The target is an ESX-1 secretion-associated protein from Nocardioidaceae.

Target sequence: MTMQAAFEALTSEASEWDDTSRALSDAATTVSGLQLSAAQFSFVCFMTGIDDSYAQARQHVEDVLTAGARETSQLADALREVRRDFESTDQQVVSEVQSVWIPE

Starting minibinder sequence: SSLIEVLLDYLEEQADAPFDWLIEKIEEAYAEFIELDEEDEIDEEELELFEEELEIGFEEVERQREPVLDQFDEVRRIVDDR

Folding the sequences together gives this model.
């Protein structure tokens, strides 16, 4: 695998994780809008606390999606740091070879 | 398979579990009303009414599950279309 191919693969992978993060964040926003009013639950469901339990369930799903968005974004950042480390090392090797190969 | 697919399967399972928990809560309420009928605290007509009202709750929980799980299909579609 060439160094350019490795850089391109890291960039593409980081972008894929970022796209996943953005999609999960959008999903969390959609879930946050799935509120139910007392009018949508029966009176018996309200009196037994099922409407409150639904609010807790929705919040948990929103938290799961938000956490997923955060973790995937952090992974994308980590991949970019790996790419930058490879780029820095590659530039150092190229510079050292050029200074030896092309005498002034 | 990519690690993204593994993550999405896990997150979907975690998002689905709260709806199973909600169904459990409805089943617990149902069991309580059955016990009240067995103790003659409510009559059969009252039990039937309470069951019908809990069924509204069950149907609403399942109706809300669908758009939540559909979000994972949308996420997979976006990721797979790259």
């Amino acid at each position: 695998m060439t160094m350019q191919a490795a850089f391109e693969a890291l960039t593409s992978e980081a972008s894929e994780w970022d796209d996943t993060s953005r999609a999960l964040s959008d999903a969390a926003t959609t879930v946050s809008g799935l509120q139910l009013s007392a009018a949508q639950f029966s009176f018996v469901c309200f009196m037994t606390g099922i409407d409150d339990s639904y609010a807790q369930a929705r919040q948990h799903v929103e938290d799961v999606l938000t956490a997923g968005a955060r973790e995937t974004s952090q992974l994308a950042d980590a991949l970019r740091e790996v790419r930058r480390d490879f780029e820095s090392t590659d530039q150092q090797v190229v510079s050292e070879v050029q200074s030896v190969w092309i005498p002034e | 398979s990519s690690l993204i697919e593994v993550l999405l399967d896990y997150l979907e399972e975690q998002a689905d579990a709260p709806f199973d928990w909600l169904i459990e809560k409805i089943e617990e309420a149902y069991a309580e009303f059955i016990e009240l009928d067995e103790e003659d605290e409510i009559d059969e007509e009252e039990l039937e009414l309470f069951e019908e009202e809990l069924e509204i709750g069950f149907e609403e929980v399942e109706r809300q599950r669908e758009p939540v799980l559909d979000q994972f299909d949308e996420v997979r579609r976006i990721v797979d279309d790259r």

All structures and outcomes here come from computed predictions of the interface, not from measurements.

## Round 1: F72→R/R82→A

Binder F72, in the second helix, lies against target L65. R82, at the C-terminus, touches target S15, E16 and D19, with a hydrogen bond to S15 and a salt bridge to D19.

The pair is predicted to be severely damaging, and the starting design remains the parent sequence. The variant cannot be placed reliably. Putting a charge beside leucine and removing a salt bridge are both plausible causes.

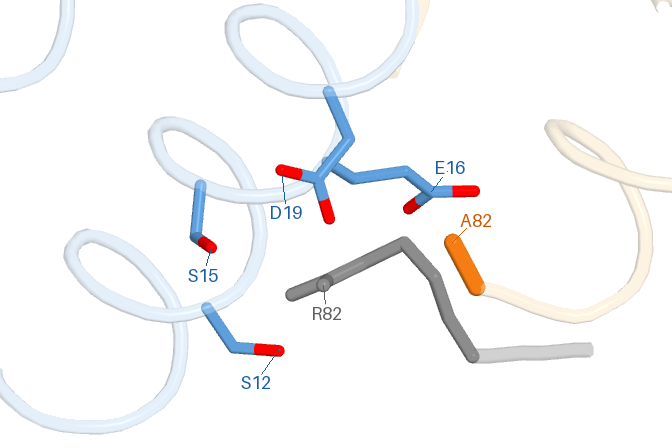
R82→A near target S15, E16 and D19, overlaid on the earlier pose, with the old side chain gray, the new one orange and target residues blue. The close-ups each come from a single predicted structure, whose polar contacts are dashed; the description keeps to bonds found in a majority of the models.

## Round 2: E53→R/V75→I

Both sites are in the binder's second helix. E53 hydrogen-bonds to target S42 and the backbone of F43 and V44, while V75 rests against target A23 and L24.

The prediction is that these substitutions are damaging. I75 keeps valine's partners, but R53 only grazes target Q40. Arginine cannot accept hydrogen bonds from backbone amides as a carboxylate can, making it the likelier problem.

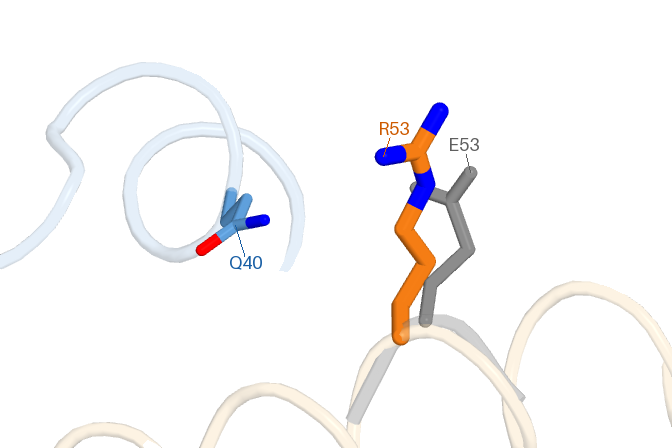
E53→R near target Q40, with the old binder overlaid on the new pose.

## Round 3: I4→T/R82→S

I4, early in the binder's first helix, touches target E16 and W17. Nearby, binder R82 pairs with target D19.

This combination is predicted to be highly damaging. T4 retains W17 but not E16, and S82 hardly reaches D19. Serine is short and uncharged, so the missing salt bridge may explain much of the decline.

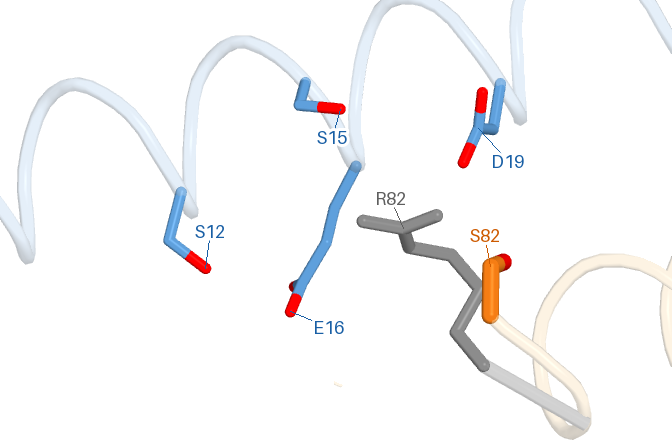
R82→S beside target S15, E16 and D19.

## Round 4: A15→F/F50→Y

A15 in the binder's first helix faces target V61, and F50 in its second meets target V44.

Together the substitutions are predicted to be damaging. Both keep their partners, but binder L11 and L22 lose target V64 and A57, respectively, and binder E53 loses its hydrogen bond to target F43. A bulky ring at position 15 may hold the first helix away from the surface.

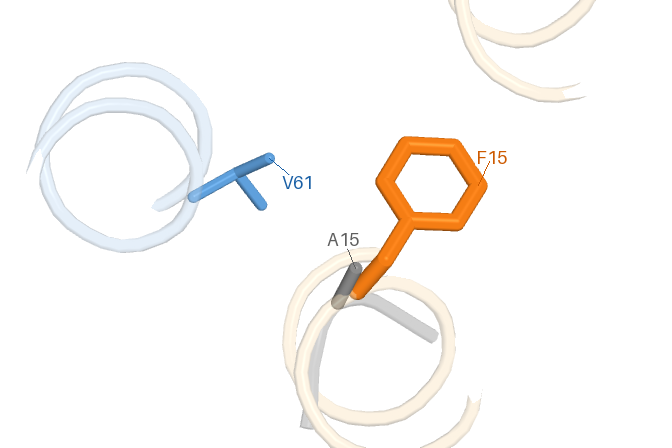
A15→F beside target V61.

## Round 5: L3→A/L22→E/F72→A

Binder L3 touches target W17. L22, midway along the first helix, sits against target S53, Y54 and A57, and binder F72 covers target L65.

A heavily damaging effect is predicted, with no dependable binding arrangement. The alanines remove hydrophobic surface and glutamate brings charge into a packed site, so any of the three could contribute.

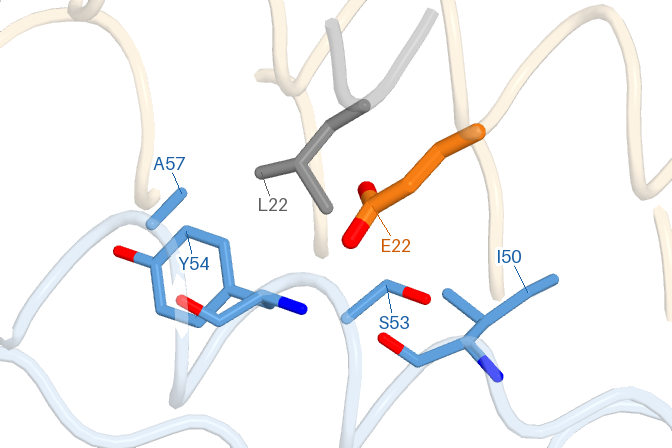
L22→E among target I50, S53, Y54 and A57.

## Round 6: L8→Y/E53→T

L8 in the binder's first helix only brushes target T20 and L24. Binder E53 hydrogen-bonds along target S42 to V44.

The pair is predicted to be severely damaging, and the model cannot settle on a complex. Threonine probably lacks the reach and charge for glutamate's hydrogen bonds, though tyrosine might also crowd position 8.

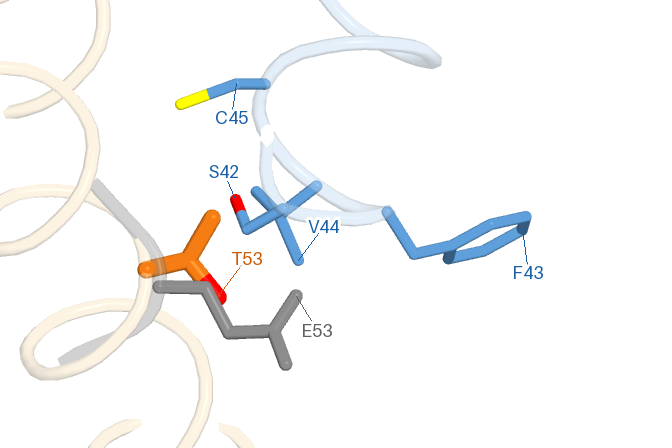
E53→T beside target S42, F43 and V44, overlaid on the earlier pose.

## Round 7: F50→Y/Q71→Y

Binder F50 contacts target V44. Farther along the second helix, Q71 lies against target A27 and T30.

These tyrosines are predicted to be damaging as a pair. Both retain the old contacts, and Y71 adds a hydrogen bond to T30. However, binder L11, E53 and P67 lose contacts with target V64, F43 and L34, respectively. Accommodating the larger side chains may cost more than the new bond provides.

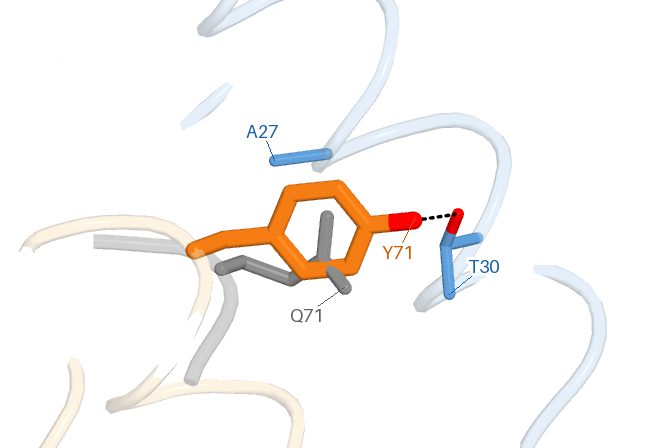
Q71→Y beside target A27 and T30.

## Round 8: L11→I/L22→F/Q71→Y

L11 in the binder's first helix spans target L24, V64 and G68. Binder L22 meets target S53, Y54 and A57, and binder Q71 meets target A27 and T30.

The set is predicted to be very damaging. I11 keeps only L24, F22 trades A57 for target L36 and I50, and Y71 again hydrogen-bonds to T30. Binder I26 loses target I50. The pattern suggests that side-chain shape matters here as well as hydrophobicity.

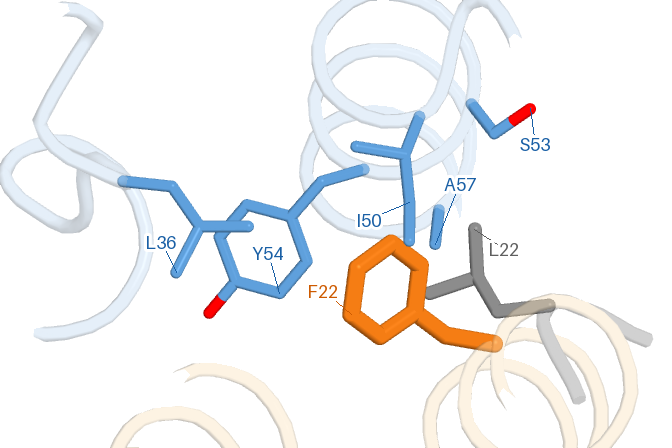
L22→F among target L36, I50, S53 and Y54.

## Round 9: Q64→A/R82→M

Q64 in the binder's second helix touches target L36 and Y54, while binder R82 bonds to target S15 and D19.

Predictions mark this pair as strongly damaging. A64 retains only Y54. M82 lies against target E16 and D19 but supplies neither of arginine's polar bonds. Length without charge appears insufficient, although the smaller residue at 64 may share the blame.

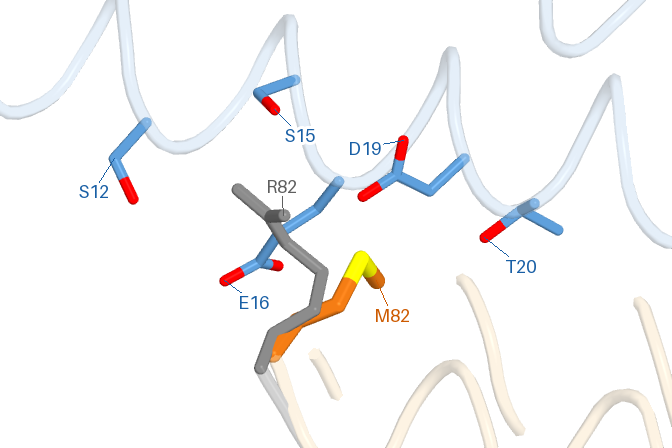
R82→M beside target S15, E16 and D19.

## Round 10: I4→K/V75→A/R82→E

Binder I4 touches target E16 and W17, binder V75 covers target A23 and L24, and binder R82 pairs with target D19.

The combined change is predicted to be severely damaging. K4 forms salt bridges with target E13 and E16, but A75 scarcely reaches A23, and E82 puts negative charge beside E16 and D19. Repulsion and thinner packing probably outweigh the new bridges.

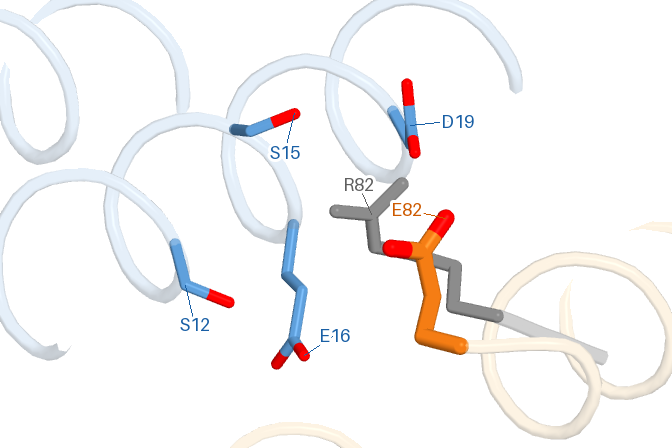
R82→E beside target E16 and D19.

## Round 11: L3→W/L11→A/L22→T

These leucines line the binder's first helix. L3 meets target W17, L11 meets target L24, V64 and G68, and L22 meets target S53, Y54 and A57.

Replacing them is predicted to be damaging. The binder shifts, taking W3 to target E71, T72 and L75 and T22 to target I50, while A11 makes only faint contacts. The smaller side chains may no longer hold the helix in place.

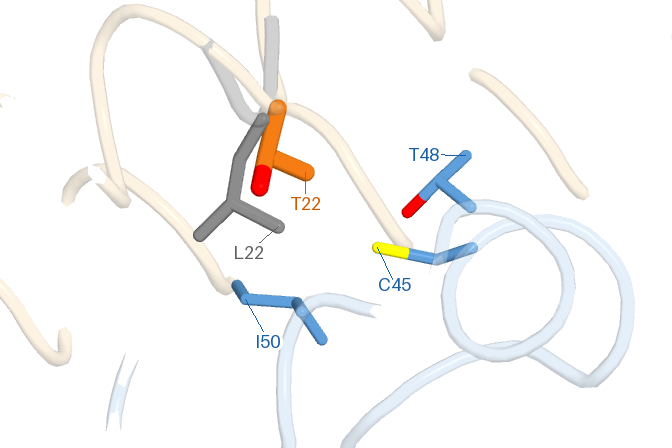
L22→T near target C45, T48 and I50, with the old binder overlaid on the new pose.

## Round 12: I4→T/P18→A/E32→M

In the binder's first helix, I4 touches target E16 and W17, P18 touches target A57, H60 and V61, and E32 has no consistent partner.

The trio is predicted to be advantageous and becomes the parent sequence. A18 keeps only A57, T4 and M32 lightly touch target W17 and T48, respectively, and binder I78 gains target A23. These sparse contacts do not explain the gain. Replacing a mid-helix proline may steady the helix, but that effect is not isolated.

Since I4→T also appears in round 3, R82→S now looks the likelier cause of that decline.

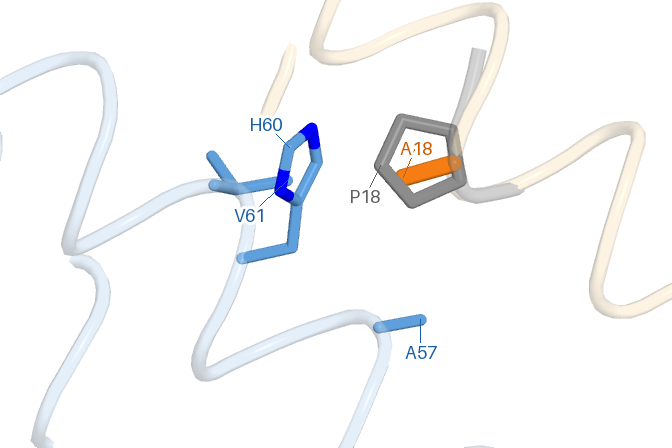
P18→A beside target A57, H60 and V61.

## Round 13: Q71→H/I78→W

In the parent's second helix, Q71 contacts target A27 and T30, and I78 contacts target A23.

A strongly damaging result is predicted. H71 hydrogen-bonds to T30 and W78 moves to target D19, but the binder is displaced, and its A15 and A18 lose target V61 and A57. The rings may be too bulky for this alanine-lined face.

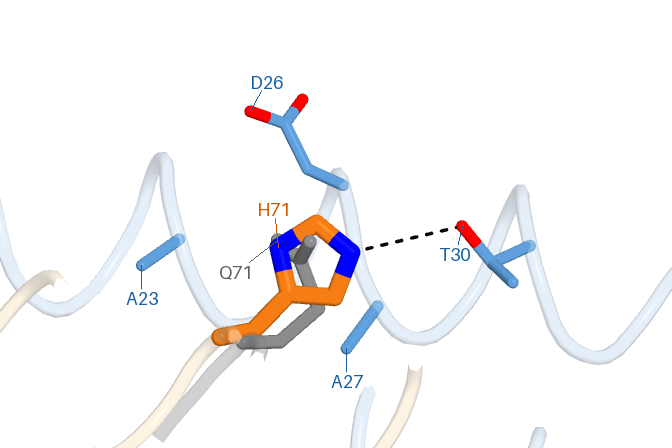
Q71→H near target D26, A27 and T30, with the old binder overlaid on the new pose.

## Round 14: V79→R/R82→K

Near the binder's C-terminus, V79 rests against target T20, and R82 in this parent forms a salt bridge with target E16.

The substitutions are predicted to be highly damaging. R79 forms salt bridges with target E13 and E16, and K82 with target D19, yet distant binder E53 and I56 lose target S42. Satisfying the acidic patch this way may unseat the other end of the helix.

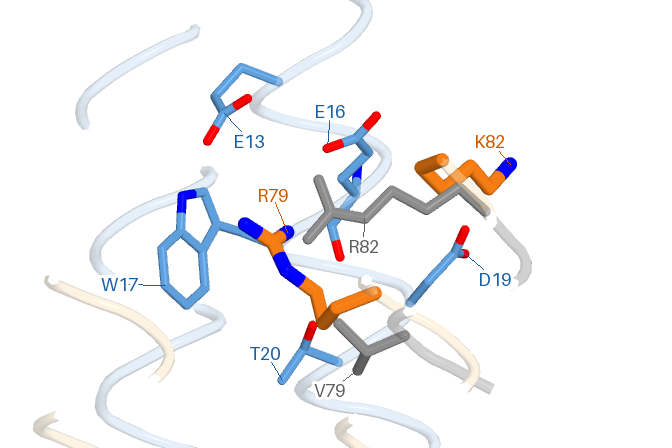
V79→R/R82→K near target E13, E16, W17, D19 and T20.

## Round 15: F50→Y/Q71→L

Binder F50 touches target V44, and binder Q71 touches target A27 and T30.

This pair is predicted to be advantageous, and both substitutions join the parent sequence. The partners stay the same. Leucine plausibly suits the methyl groups of A27 and T30 better than glutamine, without a ring's bulk. Y50 also appears in the declines of rounds 4 and 7, so its own contribution is uncertain.

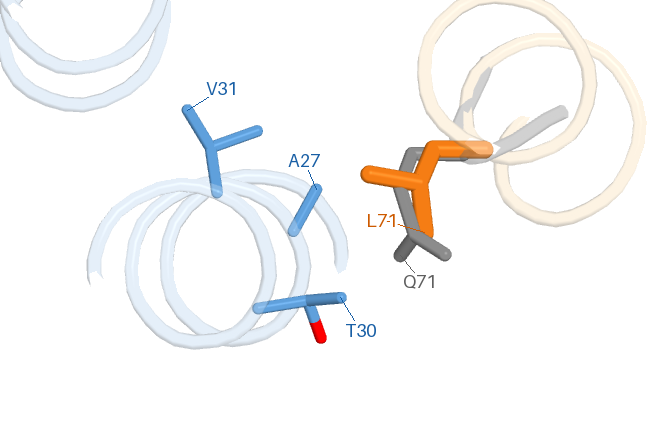
Q71→L beside target A27, T30 and V31.

## Round 16: L7→Y/P67→L

L7 in the binder's first helix only skims target L24 and T72. P67 in the second has no stable contact in this parent.

The predicted effect is advantageous, and both changes are carried forward. Y7 lies against target W17, G68 and T72 and hydrogen-bonds to target E71, while L67 brushes target L34. Binder S1 and T4 also gain hydrogen bonds to target E16. Tyrosine appears to fill unused space, and removing the proline may stabilize the second helix.

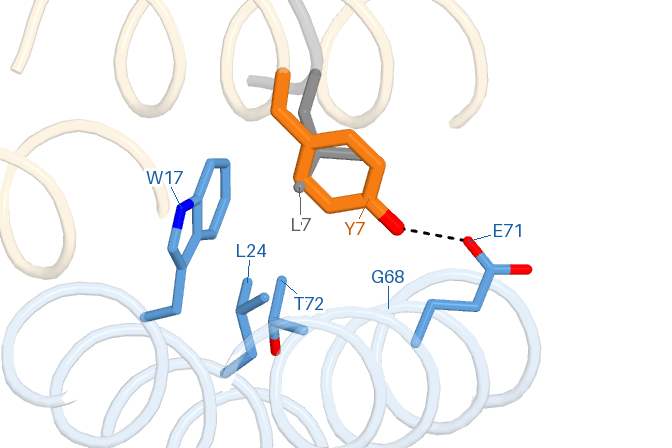
L7→Y among target W17, G68, E71 and T72.

## Round 17: F19→D/V79→P

F19 in the binder's first helix lightly contacts target Y54 and V61. Binder V79 touches target E16 and T20.

These changes are predicted to be damaging, so the parent sequence stands. Neither new residue holds a contact, and binder E53 and I56 lose target S42. Proline may disrupt the helix end, while aspartate is poorly suited to hydrophobic neighbors.

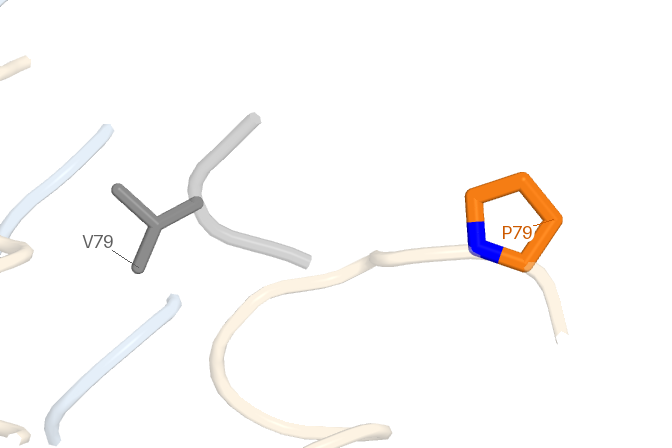
V79→P, with the old binder overlaid on the new pose and no target residue close enough to draw.

## What the predictions favor

The best design comes from round 16 and carries I4→T/L7→Y/P18→A/E32→M/F50→Y/P67→L/Q71→L. Its modelled interface is confident and far better than the starting one.

Final sequence: SSLTEVYLDYLEEQADAAFDWLIEKIEEAYAMFIELDEEDEIDEEELELYEEELEIGFEEVERQRELVLDLFDEVRRIVDDR

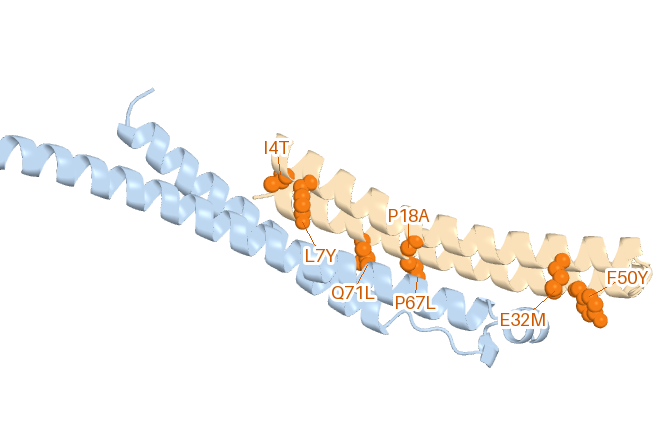
The final complex, with the target pale blue, the binder pale orange and side chains that differ from the start as orange spheres.

Substitutions are always tested in groups, so preferences at individual positions are inferences. The predictions favor two proline-free binder helices with closely fitting hydrophobic faces. On the first, Y7 reaches target W17 and E71, L11 spans target L24 and V64, and L22 meets target S53 and Y54. Small alanines at 15 and 18 suit target V61 and A57. On the second, L71, F72, V75 and V79 cover target A27, L65, L24 and T20, respectively.

Polar anchors are favored at both ends of the second helix: glutamate at binder position 53 for the backbone around target V44, and arginine at 82 for target E16 and D19. Every variant replacing either is predicted to be damaging, including the one with lysine at 82.

The predictions argue against shrinking the hydrophobic anchors, putting charge at binder positions 22 or 72, or adding rings at 15, 71 or 78. Extra hydrogen bonds and salt bridges do not appear to compensate for disturbed packing.